# An antibody Fv against the strand face of YcfA

The binder covered a patch of β-strands and neighbouring loops on YcfA, a predicted RNA-binding protein of the HicA-like mRNA interferase family from Bacilli. This surface mixed exposed aliphatic and aromatic side chains with arginines and a few acidic residues. Every statement about binding here rests on a computed assessment of a modelled interface, and neither structures nor outcomes were measured.

Target sequence: MPELPNVSGKELVSALQRAGWTVRRIEGSHYIMWKDGSPPFPIPVHGNKDLRKGTLKNILQQSGLTVEELIRILGK

Starting Fv: VH: QVQLVQSGAEVKKPGSSVKVSCKASGGTFDNDAFHWVRQAPGQGLEWIGRIIPLLGIANYNQKFKGRATITADKSTSTAYMELSSLRSEDTAVYYCAREAIRGDEPKTYWGQGTLVTVSS VL: QIQLTQSPSSLSASVGDRVTITCSASSSITFLYWYQQKPGKAPKAWIYYGSNLASGVPSRFSGSGSGTDYTLTISSLQPEDFATYYCQQESSDQDTFGGGTKVEIK

Modelled complex:
């Protein structure tokens, strides 16, 4: 299995937008992501700070985005 | 206290453009969604598009793509909607609406509306 | 683009009547809102997420539904409730409004 990359919340929001997700709204430091047919979920964004790996894993599960797809979108 | 104040009524000729402003006060301008909605005389509400100022990218009703441009100026807390190639069918009251989260309720605040009349 | 069909387009009712308005979507939607609009005024937020009353909305109003079929009900119509009611759906790329239901005094 590929290792989870070091990714900021800002980078993950951008990657999800490229994968067809939209920012529904911003609540404090949380970007609420959604795609028609899926429940919305938050991504914490704190400048360029990397997400904790547990948080990243949970977001990939909620979005259905694989680690391989994320790496390709980010060009890592 | 959230308020939205729109620019004044305009009379335009066919083929011209109009740019309506929506000055926001209170709350966090950058994070809120700003929608533009119009209503022709005696008709229903029609969504034009929305923007979140922090992101700077707007979503549009497909009907208005190519004619509508929605922008926001964070330094003045002002949202804008420009509609080009105006036709008589574009005569309407144009509303801005601000959607913000307050607690668990999405709050929607509406501007007073701007009448745009397109006539020869 | 998701289309919303409101029924009826207009109705006449008396004070005290129970009123039901429907909003049917062309495909399943997640977020459904209702707005009240009186002549010459901007719309007011009325019901959010299908069933939750906006702040200040009287408890005689209720909303229900999910998926494609939603209703707004007024249990006992009051003079101040004569208005046009719009449903609206929020989707990830485009919002749409229903055509409106005008509630008139009989």
């Amino acid at each position: 299995m590929p290792e989870l990359p070091n990714v900021s919340g800002k980078e993950l929001v951008s990657a999800l937008q490229r994968a067809g997700w939209t920012v529904r709204r911003i609540e404090g430091s949380h970007y609420i992501m959604w795609k028609d047919g899926s429940p919305p979920f938050p991504i914490p964004v704190h400048g360029n700070k990397d997400l904790r790996k547990g948080t990243l894993k949970n977001i990939l599960q909620q979005s259905g985005l694989t680690v391989e797809e994320l790496i390709r979108i980010l060009g890592k | 206290q959230v308020q939205l104040v729109q620019s004044g009524a305009e009379v335009k000729k066919p083929g011209s453009s109009v740019k309506v402003s929506c000055k926001a006060s209170g709350g966090t301008f950058d994070n809120d969604a700003f929608h533009w909605v119009r209503q022709a005389p005696g008709q229903g509400l029609e969504w034009i598009g929305r923007i979140i100022p922090l992101l700077g990218i707007a979503n549009y009703n497909q009907k208005f793509k190519g004619r509508a441009t929605i922008t926001a100026d964070k330094s003045t807390s002002t949202a804008y909607m420009e509609l080009s190639s105006l036709r008589s069918e574009d005569t309407a009251v144009y509303y801005c609406a601000r959607e913000a989260i307050r607690g668990d309720e999405p709050k929607t605040y509406w501007g007073q509306g701007t009448l745009v009349t397109v006539s020869s | 683009q998701i289309q919303l069909t409101q029924s009826p387009s207009s109705l006449s009712a008396s004070v005290g009547d129970r009123v039901t308005i429907t909003c049917s979507a062309s495909s399943s939607i997640t977020f459904l809102y209702w707005y009240q609009q009186k002549p010459g005024k901007a719309p007011k937020a009325w019901i959010y997420y299908g069933s939750n009353l906006a702040s200040g909305v009287p408890s005689r109003f209720s909303g229900s539904g999910s998926g494609t079929d939603y209703t707004l009900t007024i249990s006992s119509l009051q003079p101040e409730d004569f208005a046009t009611y719009y449903c609206q759906q929020e989707s990830s790329d485009q919002d749409t409004f229903g055509g409106g239901t005008k509630v008139e005094i009989k």

Binder residues are marked HC (heavy chain) or LC (light chain) and are numbered sequentially along each chain. In the starting model, the heavy chain lay over target V23, R25, I26 and Y31, while the light chain met target R24, W34 and D36. Each mutant was made from the current lead, the best design up to that point, and compared with it.

## 1. HC I101V with LC F31E

HC I101 in CDR-H3 rested against target R25 and E27, and LC F31 in CDR-L1 against target R24, W34 and P40. As a result of the two swaps, predicted affinity toward the target fell. The mutant could not be placed reliably on the target. Both swaps removed nonpolar surface, a plausible cause, but their effects could not be separated.

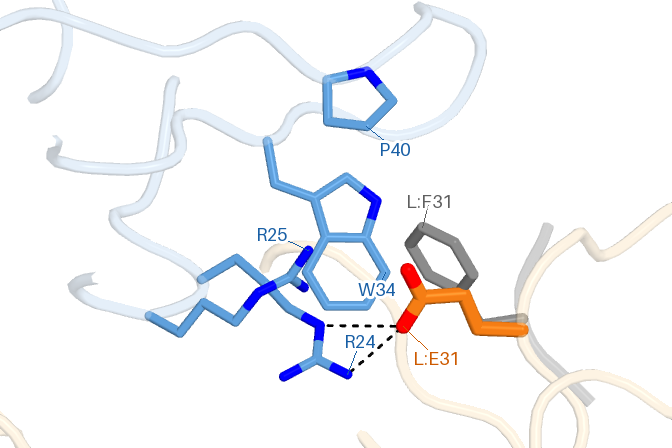
LC F31E, with the old side chain in gray, the new one in orange, and target R24, R25, W34 and P40 in blue. Dashes in these pictures mark polar contacts in a single prediction; some don't hold up in repeat predictions, and the text doesn't count them.

## 2. HC L54W

HC L54 in CDR-H2 touched target I26. The predicted verdict on the tryptophan mutant was an impaired binder. No dependable binding geometry emerged, so contacts could not explain why the larger side chain fared poorly in this background.

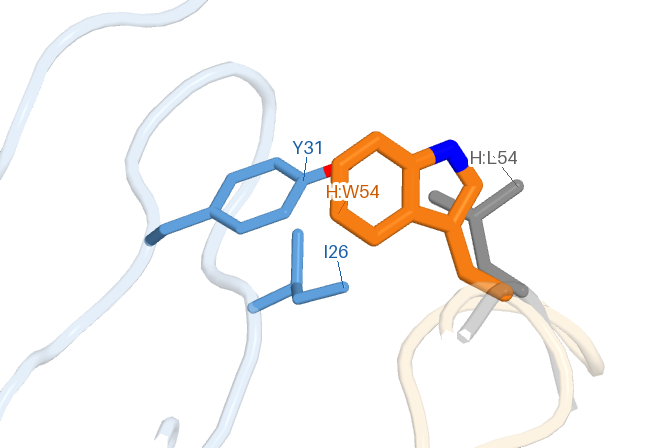
HC L54W laid onto the earlier design's pose, near target I26 and Y31.

## 3. HC I52L

HC I52, also in CDR-H2, lay against target V23 and I26. Against the current lead, the leucine mutant was computed to be worse. Its position on the target was uncertain. Leucine matches isoleucine in size but branches farther from the backbone, so shape may have mattered on this hydrophobic patch.

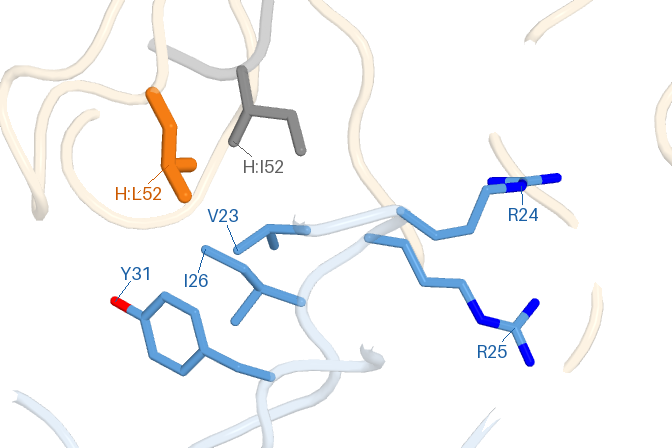
HC I52L beside target V23, R24, R25, I26 and Y31.

## 4. HC L55E

HC L55 in CDR-H2 sat among target V23, I26 and Y31. With the swap to glutamate, the binder lost predicted affinity. The model gave no trustworthy placement, but a carboxylate would probably have had to shed water among these largely nonpolar neighbours, with little in return.

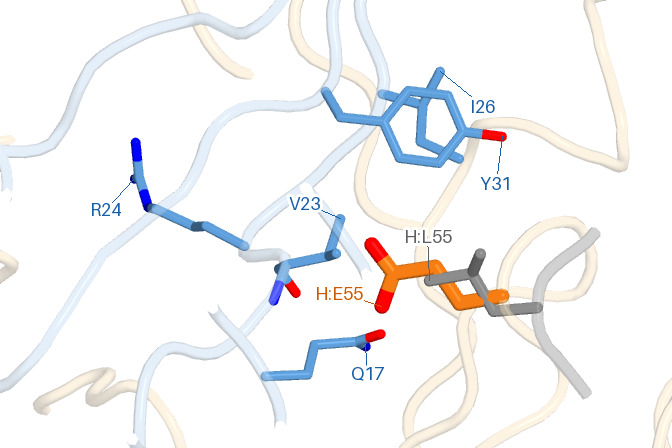
HC L55E laid onto the earlier design's pose, near target V23, I26 and Y31.

## 5. HC I101L

HC I101 leaned on target R25 and E27 in the starting design, which was still the current lead. The computed verdict on the leucine swap was a greatly improved binder, and this mutant became the current lead.

HC L101 packed against target I26, formed a backbone-to-backbone hydrogen bond with it, and also bonded through its backbone to target R25. Elsewhere, HC N31 and HC L54 reached target Y31, HC L55 moved from target V23 to V13, and some light-chain contacts with target T22 and W34 lapsed. Moving the side-chain branch away from the backbone may have let CDR-H3 settle along the target strand.

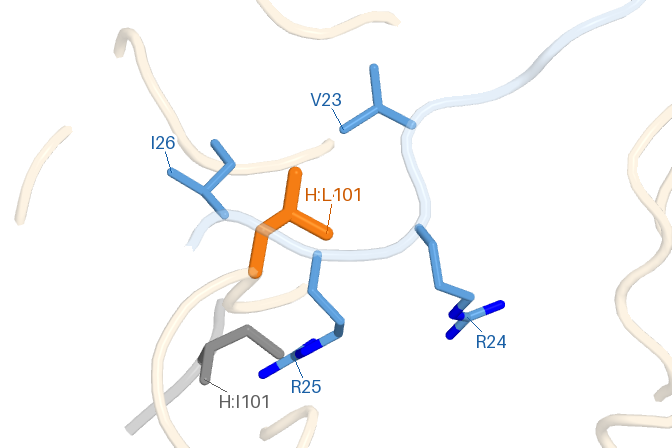
HC I101L near target V23, R24, R25 and I26, with the old binder laid onto the new pose.

## 6. HC L55M with HC R102Q

HC L55 now touched target V13. HC R102 in CDR-H3 lay on target I26 and hydrogen-bonded to the backbone of target G28, while its own backbone bonded to target R25. Relative to the current lead, the double mutant was predicted to be far worse.

The binder shifted, with HC M55 meeting target V23, I26 and Y31 and HC Q102 holding no lasting contact. A new salt bridge from HC E99 to target R25 did not compensate. Losing the arginine may have loosened the loop, although this mutant isolated neither swap.

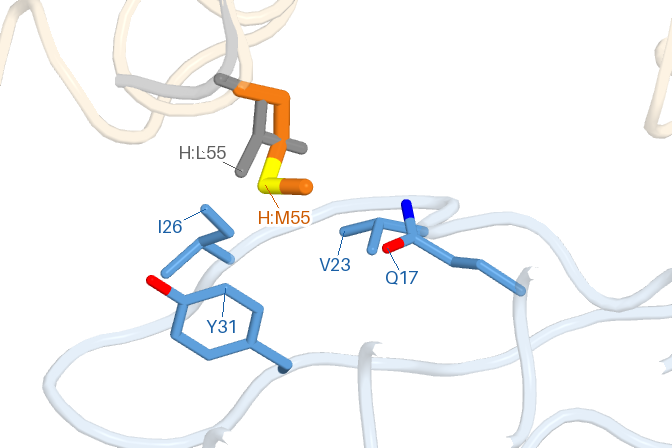
HC L55M near target Q17, V23, I26 and Y31, with the old binder laid onto the new pose.

## 7. LC S92Y

LC S92 in CDR-L3 nestled against target W34 and K35 and hydrogen-bonded to target D36 through both backbone and side chain. The swap to tyrosine lowered predicted affinity. LC Y92 touched the same target residues but lost the hydrogen bonds. The target loop apparently suited a short hydroxyl side chain better than a ring.

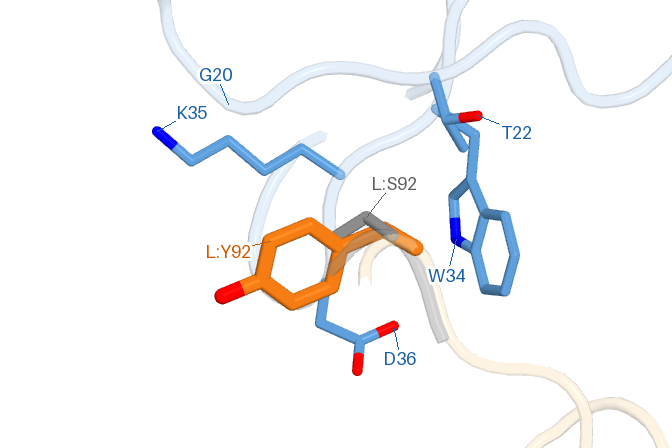
LC S92Y beside target W34, K35 and D36.

## 8. HC L54P

In the current lead, HC L54 rested on target Y31. The modelled verdict on proline was an equivalent binder, and the swap was not kept. HC P54 only grazed target K10, and HC N31 lost its contacts with target I26 and Y31. The lost interactions seemed to have contributed little in this background.

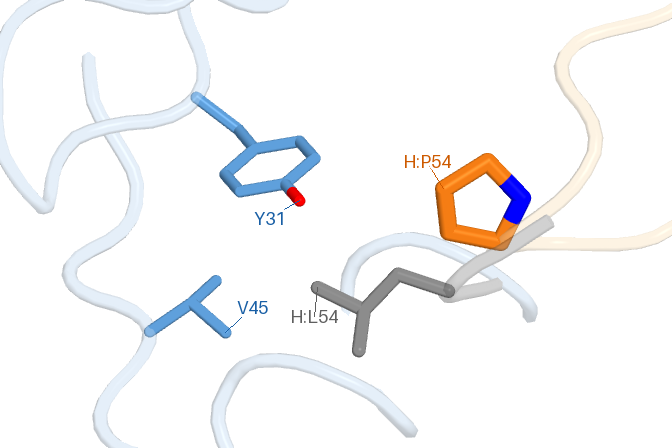
HC L54P near target Y31 and V45.

## 9. HC G103F

HC G103 in CDR-H3 hydrogen-bonded through its backbone to target R25. Compared with the current lead, the phenylalanine mutant came out far worse in prediction. HC F103 found no stable partner, and the backbones of HC A100 and HC L101 also let go of target R25, though HC R50 gained a bond to target T22. Glycine probably allowed a loop shape that pointed these backbone groups toward the target arginine.

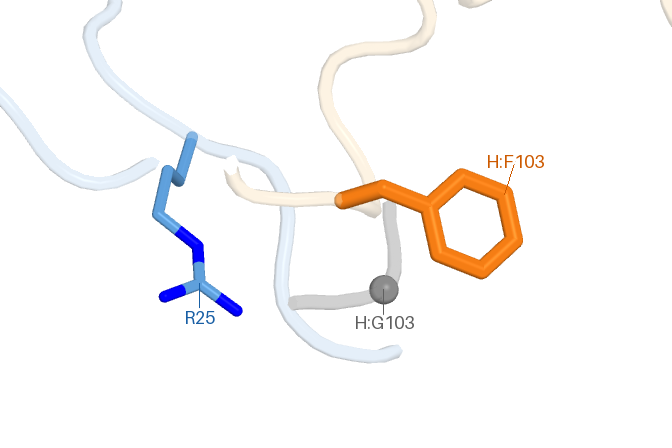
HC G103F beside target R25.

## 10. HC N59S with LC S92F

HC N59 in CDR-H2 hydrogen-bonded to target Q17, while LC S92 bonded to target D36 and touched W34 and K35. Together, the swaps reduced expected affinity. HC S59 made no persistent contact, and LC F92 lay against the target loop without hydrogen bonds, as tyrosine had. The loss of polar contacts at either site could have been responsible.

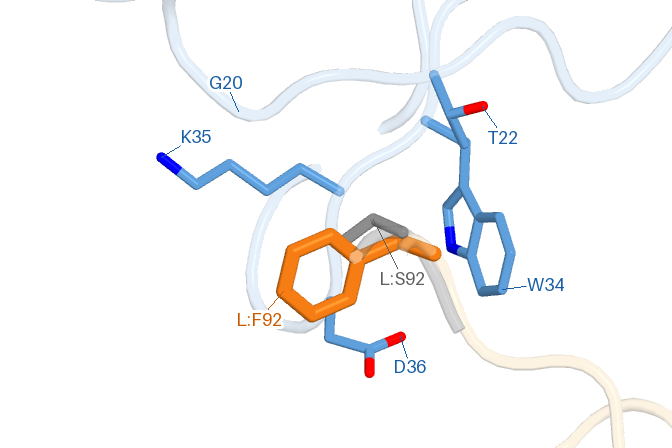
LC S92F beside target W34, K35 and D36.

## 11. HC N31T

HC N31 in CDR-H1 touched target I26 and hydrogen-bonded to target Y31. The predicted verdict was an improved binder, and the swap joined HC I101L in the current lead. HC T31 stayed on target I26 but gave up the hydrogen bond, so the contacts alone did not explain the gain. Threonine's methyl group may have been a better match for that nonpolar neighbour.

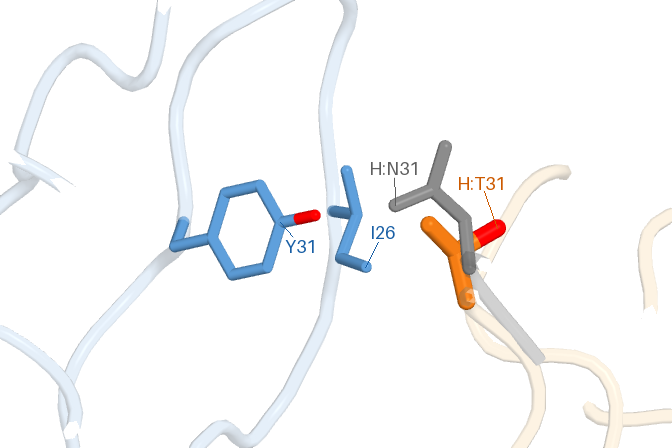
HC N31T next to target I26 and Y31.

## 12. LC F31D

The ring of LC F31 lay against target R24 and W34. Set against the current lead, the aspartate mutant was computed to be much worse. LC D31 held no steady contact, the binder moved, and LC S92 lost its packing on target W34 and a hydrogen bond to D36. Although an acid might seem a natural partner for arginine, this site appeared to need a broad nonpolar face.

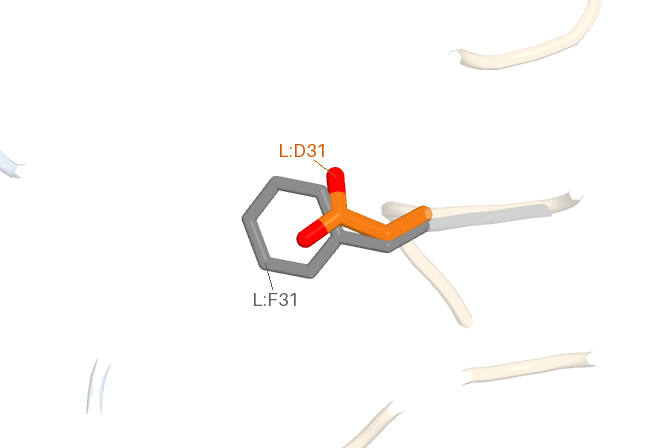
LC F31D, with the old binder laid onto the new pose and no target residue close enough to be drawn.

## 13. HC R102S

HC R102 engaged target R25, I26 and G28. As a result of the swap to serine, predicted affinity dropped sharply. HC S102 kept the backbone bond to target R25 but reached neither I26 nor G28. This pointed to the long arginine side chain, which can pack with its stem while donating hydrogen bonds from its tip.

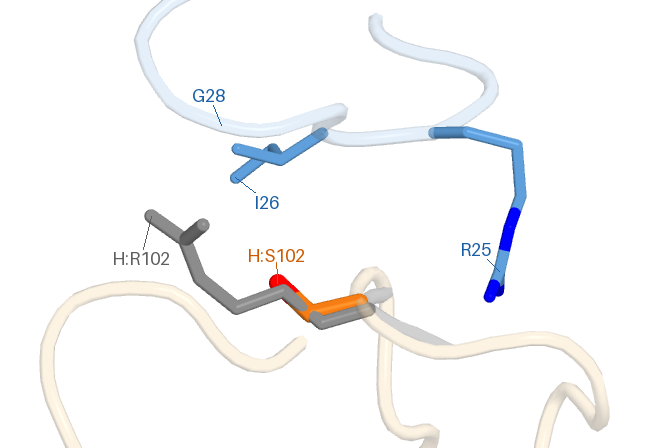
HC R102S near target R25, I26 and G28.

## 14. HC R50L

HC R50 in CDR-H2 only brushed target T22. The mutant was judged an equivalent binder in the model, and the current lead stayed as it was. HC L50 had no regular contact with the target, suggesting that this marginal position and its charge mattered little.

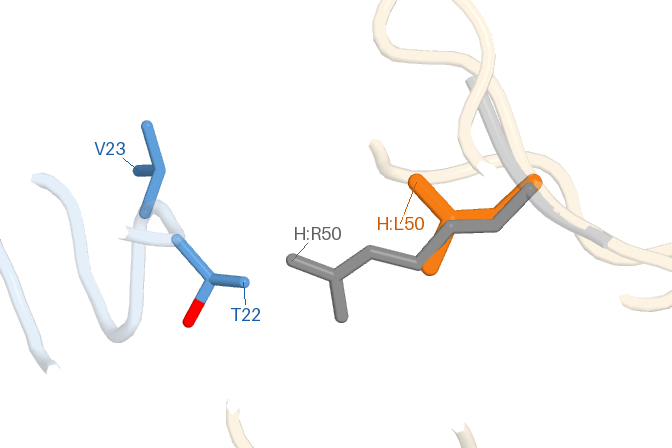
HC R50L near target T22 and V23.

## 15. LC T30S

LC T30 in CDR-L1 touched target W34. Next to the current lead, the serine mutant was predicted to be about the same, and it was not carried forward. LC S30 only skimmed target W34, while LC E90 gained contact with that ring. The threonine methyl group was apparently dispensable.

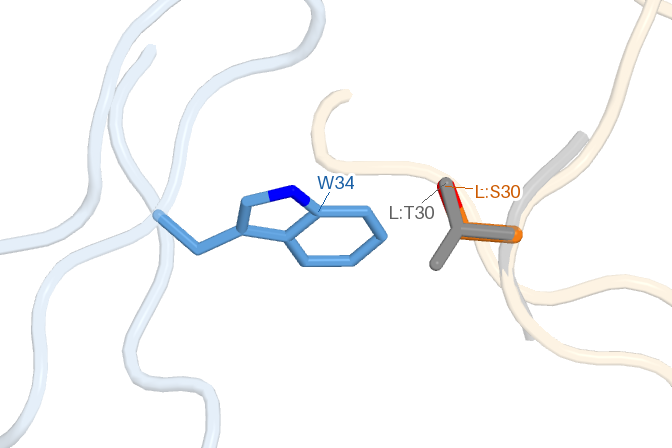
LC T30S beside target W34.

## 16. HC L54W with LC E90Y

HC L54 by now rested on target K10, and LC E90 in CDR-L3 formed a salt bridge with target R24. With both swaps, predicted affinity rose, and the mutant became the current lead.

HC W54 spread across target K10, V13, Y31 and V45 and bonded through its backbone to K10. LC Y90 traded the salt bridge for packing on target T22, R24 and W34 and a hydrogen bond to T22. HC L55 and HC I57 also gained contacts with the target helix, at S14 and Q17 respectively.

Broader coverage by the aromatic side chains probably helped, but neither swap could be credited alone. HC L54W had been unfavorable in the starting design, so its effect may have depended on the earlier swaps or on LC Y90.

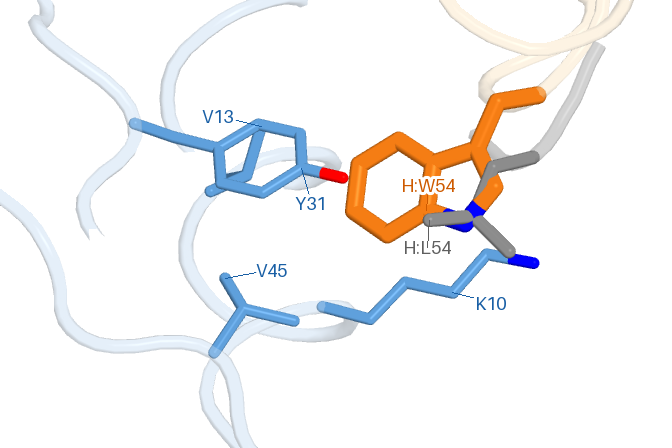
HC L54W among target K10, V13, Y31 and V45.

## 17. HC W54F with HC R102S

HC W54 covered target K10, V13, Y31 and V45, and HC R102 held target R25, I26 and G28. The computed verdict was a severely impaired binder, and the current lead was retained. No reliable complex was obtained. HC R102S had been very damaging alone and may have accounted for the result, leaving the effect of phenylalanine unknown.

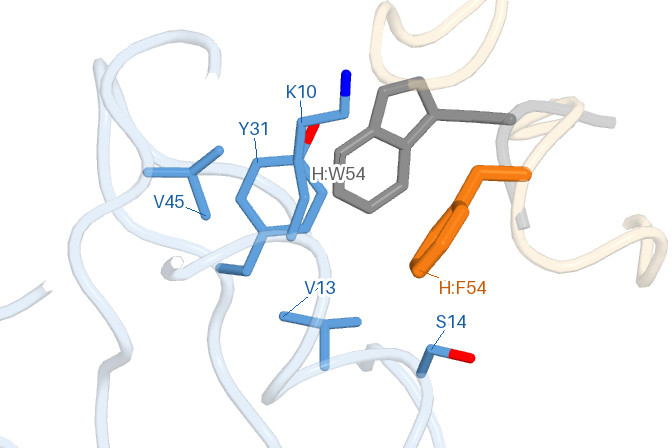
HC W54F near target K10, V13, S14, Y31 and V45.

## The best design and what the target favored

The best design was mutant 16, which carried HC N31T, HC L54W, HC I101L and LC E90Y. It was predicted to bind far better than the start, and its interface was modelled with confidence.

Final Fv: VH: QVQLVQSGAEVKKPGSSVKVSCKASGGTFDTDAFHWVRQAPGQGLEWIGRIIPWLGIANYNQKFKGRATITADKSTSTAYMELSSLRSEDTAVYYCAREALRGDEPKTYWGQGTLVTVSS VL: QIQLTQSPSSLSASVGDRVTITCSASSSITFLYWYQQKPGKAPKAWIYYGSNLASGVPSRFSGSGSGTDYTLTISSLQPEDFATYYCQQYSSDQDTFGGGTKVEIK

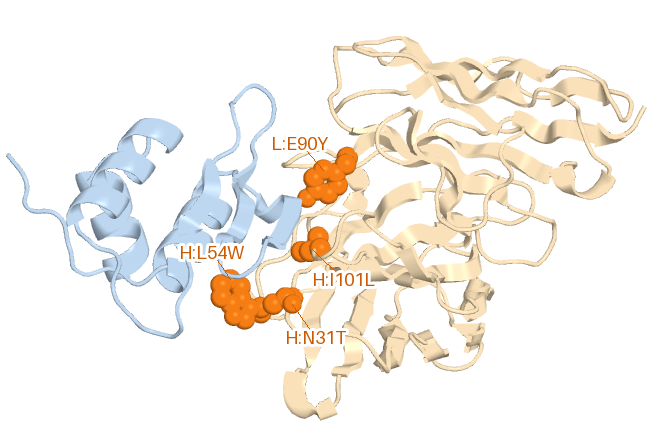
The whole final complex, with the target in pale blue, the binder in pale orange and the side chains that differ from the start as orange spheres.

The predictions favored a CDR-H3 whose backbone, from HC A100 to HC G103, hydrogen-bonded to target R25. This worked best with leucine at HC 101 pairing with target I26, arginine at HC 102 reaching target G28, and glycine at HC 103. Shortening the arginine or replacing the glycine with a bulky ring carried a large predicted cost.

Around that loop, the models favored threonine at HC 31 against target I26, isoleucine at HC 52 against target V23, and leucine at HC 55 against target V13 and S14. Tryptophan at HC 54 and tyrosine at LC 90 were favored as a pair, in a design that already held HC L101 and HC T31. Target R24 and W34 were best covered by aromatic rings at LC 31 and LC 90, with HC E99 and LC Y33 as polar partners for the arginine. Target D36 called for a small hydrogen-bonding residue, serine, at LC 92.

HC 50 and LC 30 tolerated the swaps tried there. The predictions argued against acidic side chains at HC 55 and LC 31, despite the arginines on this face, and against aromatic rings at LC 92.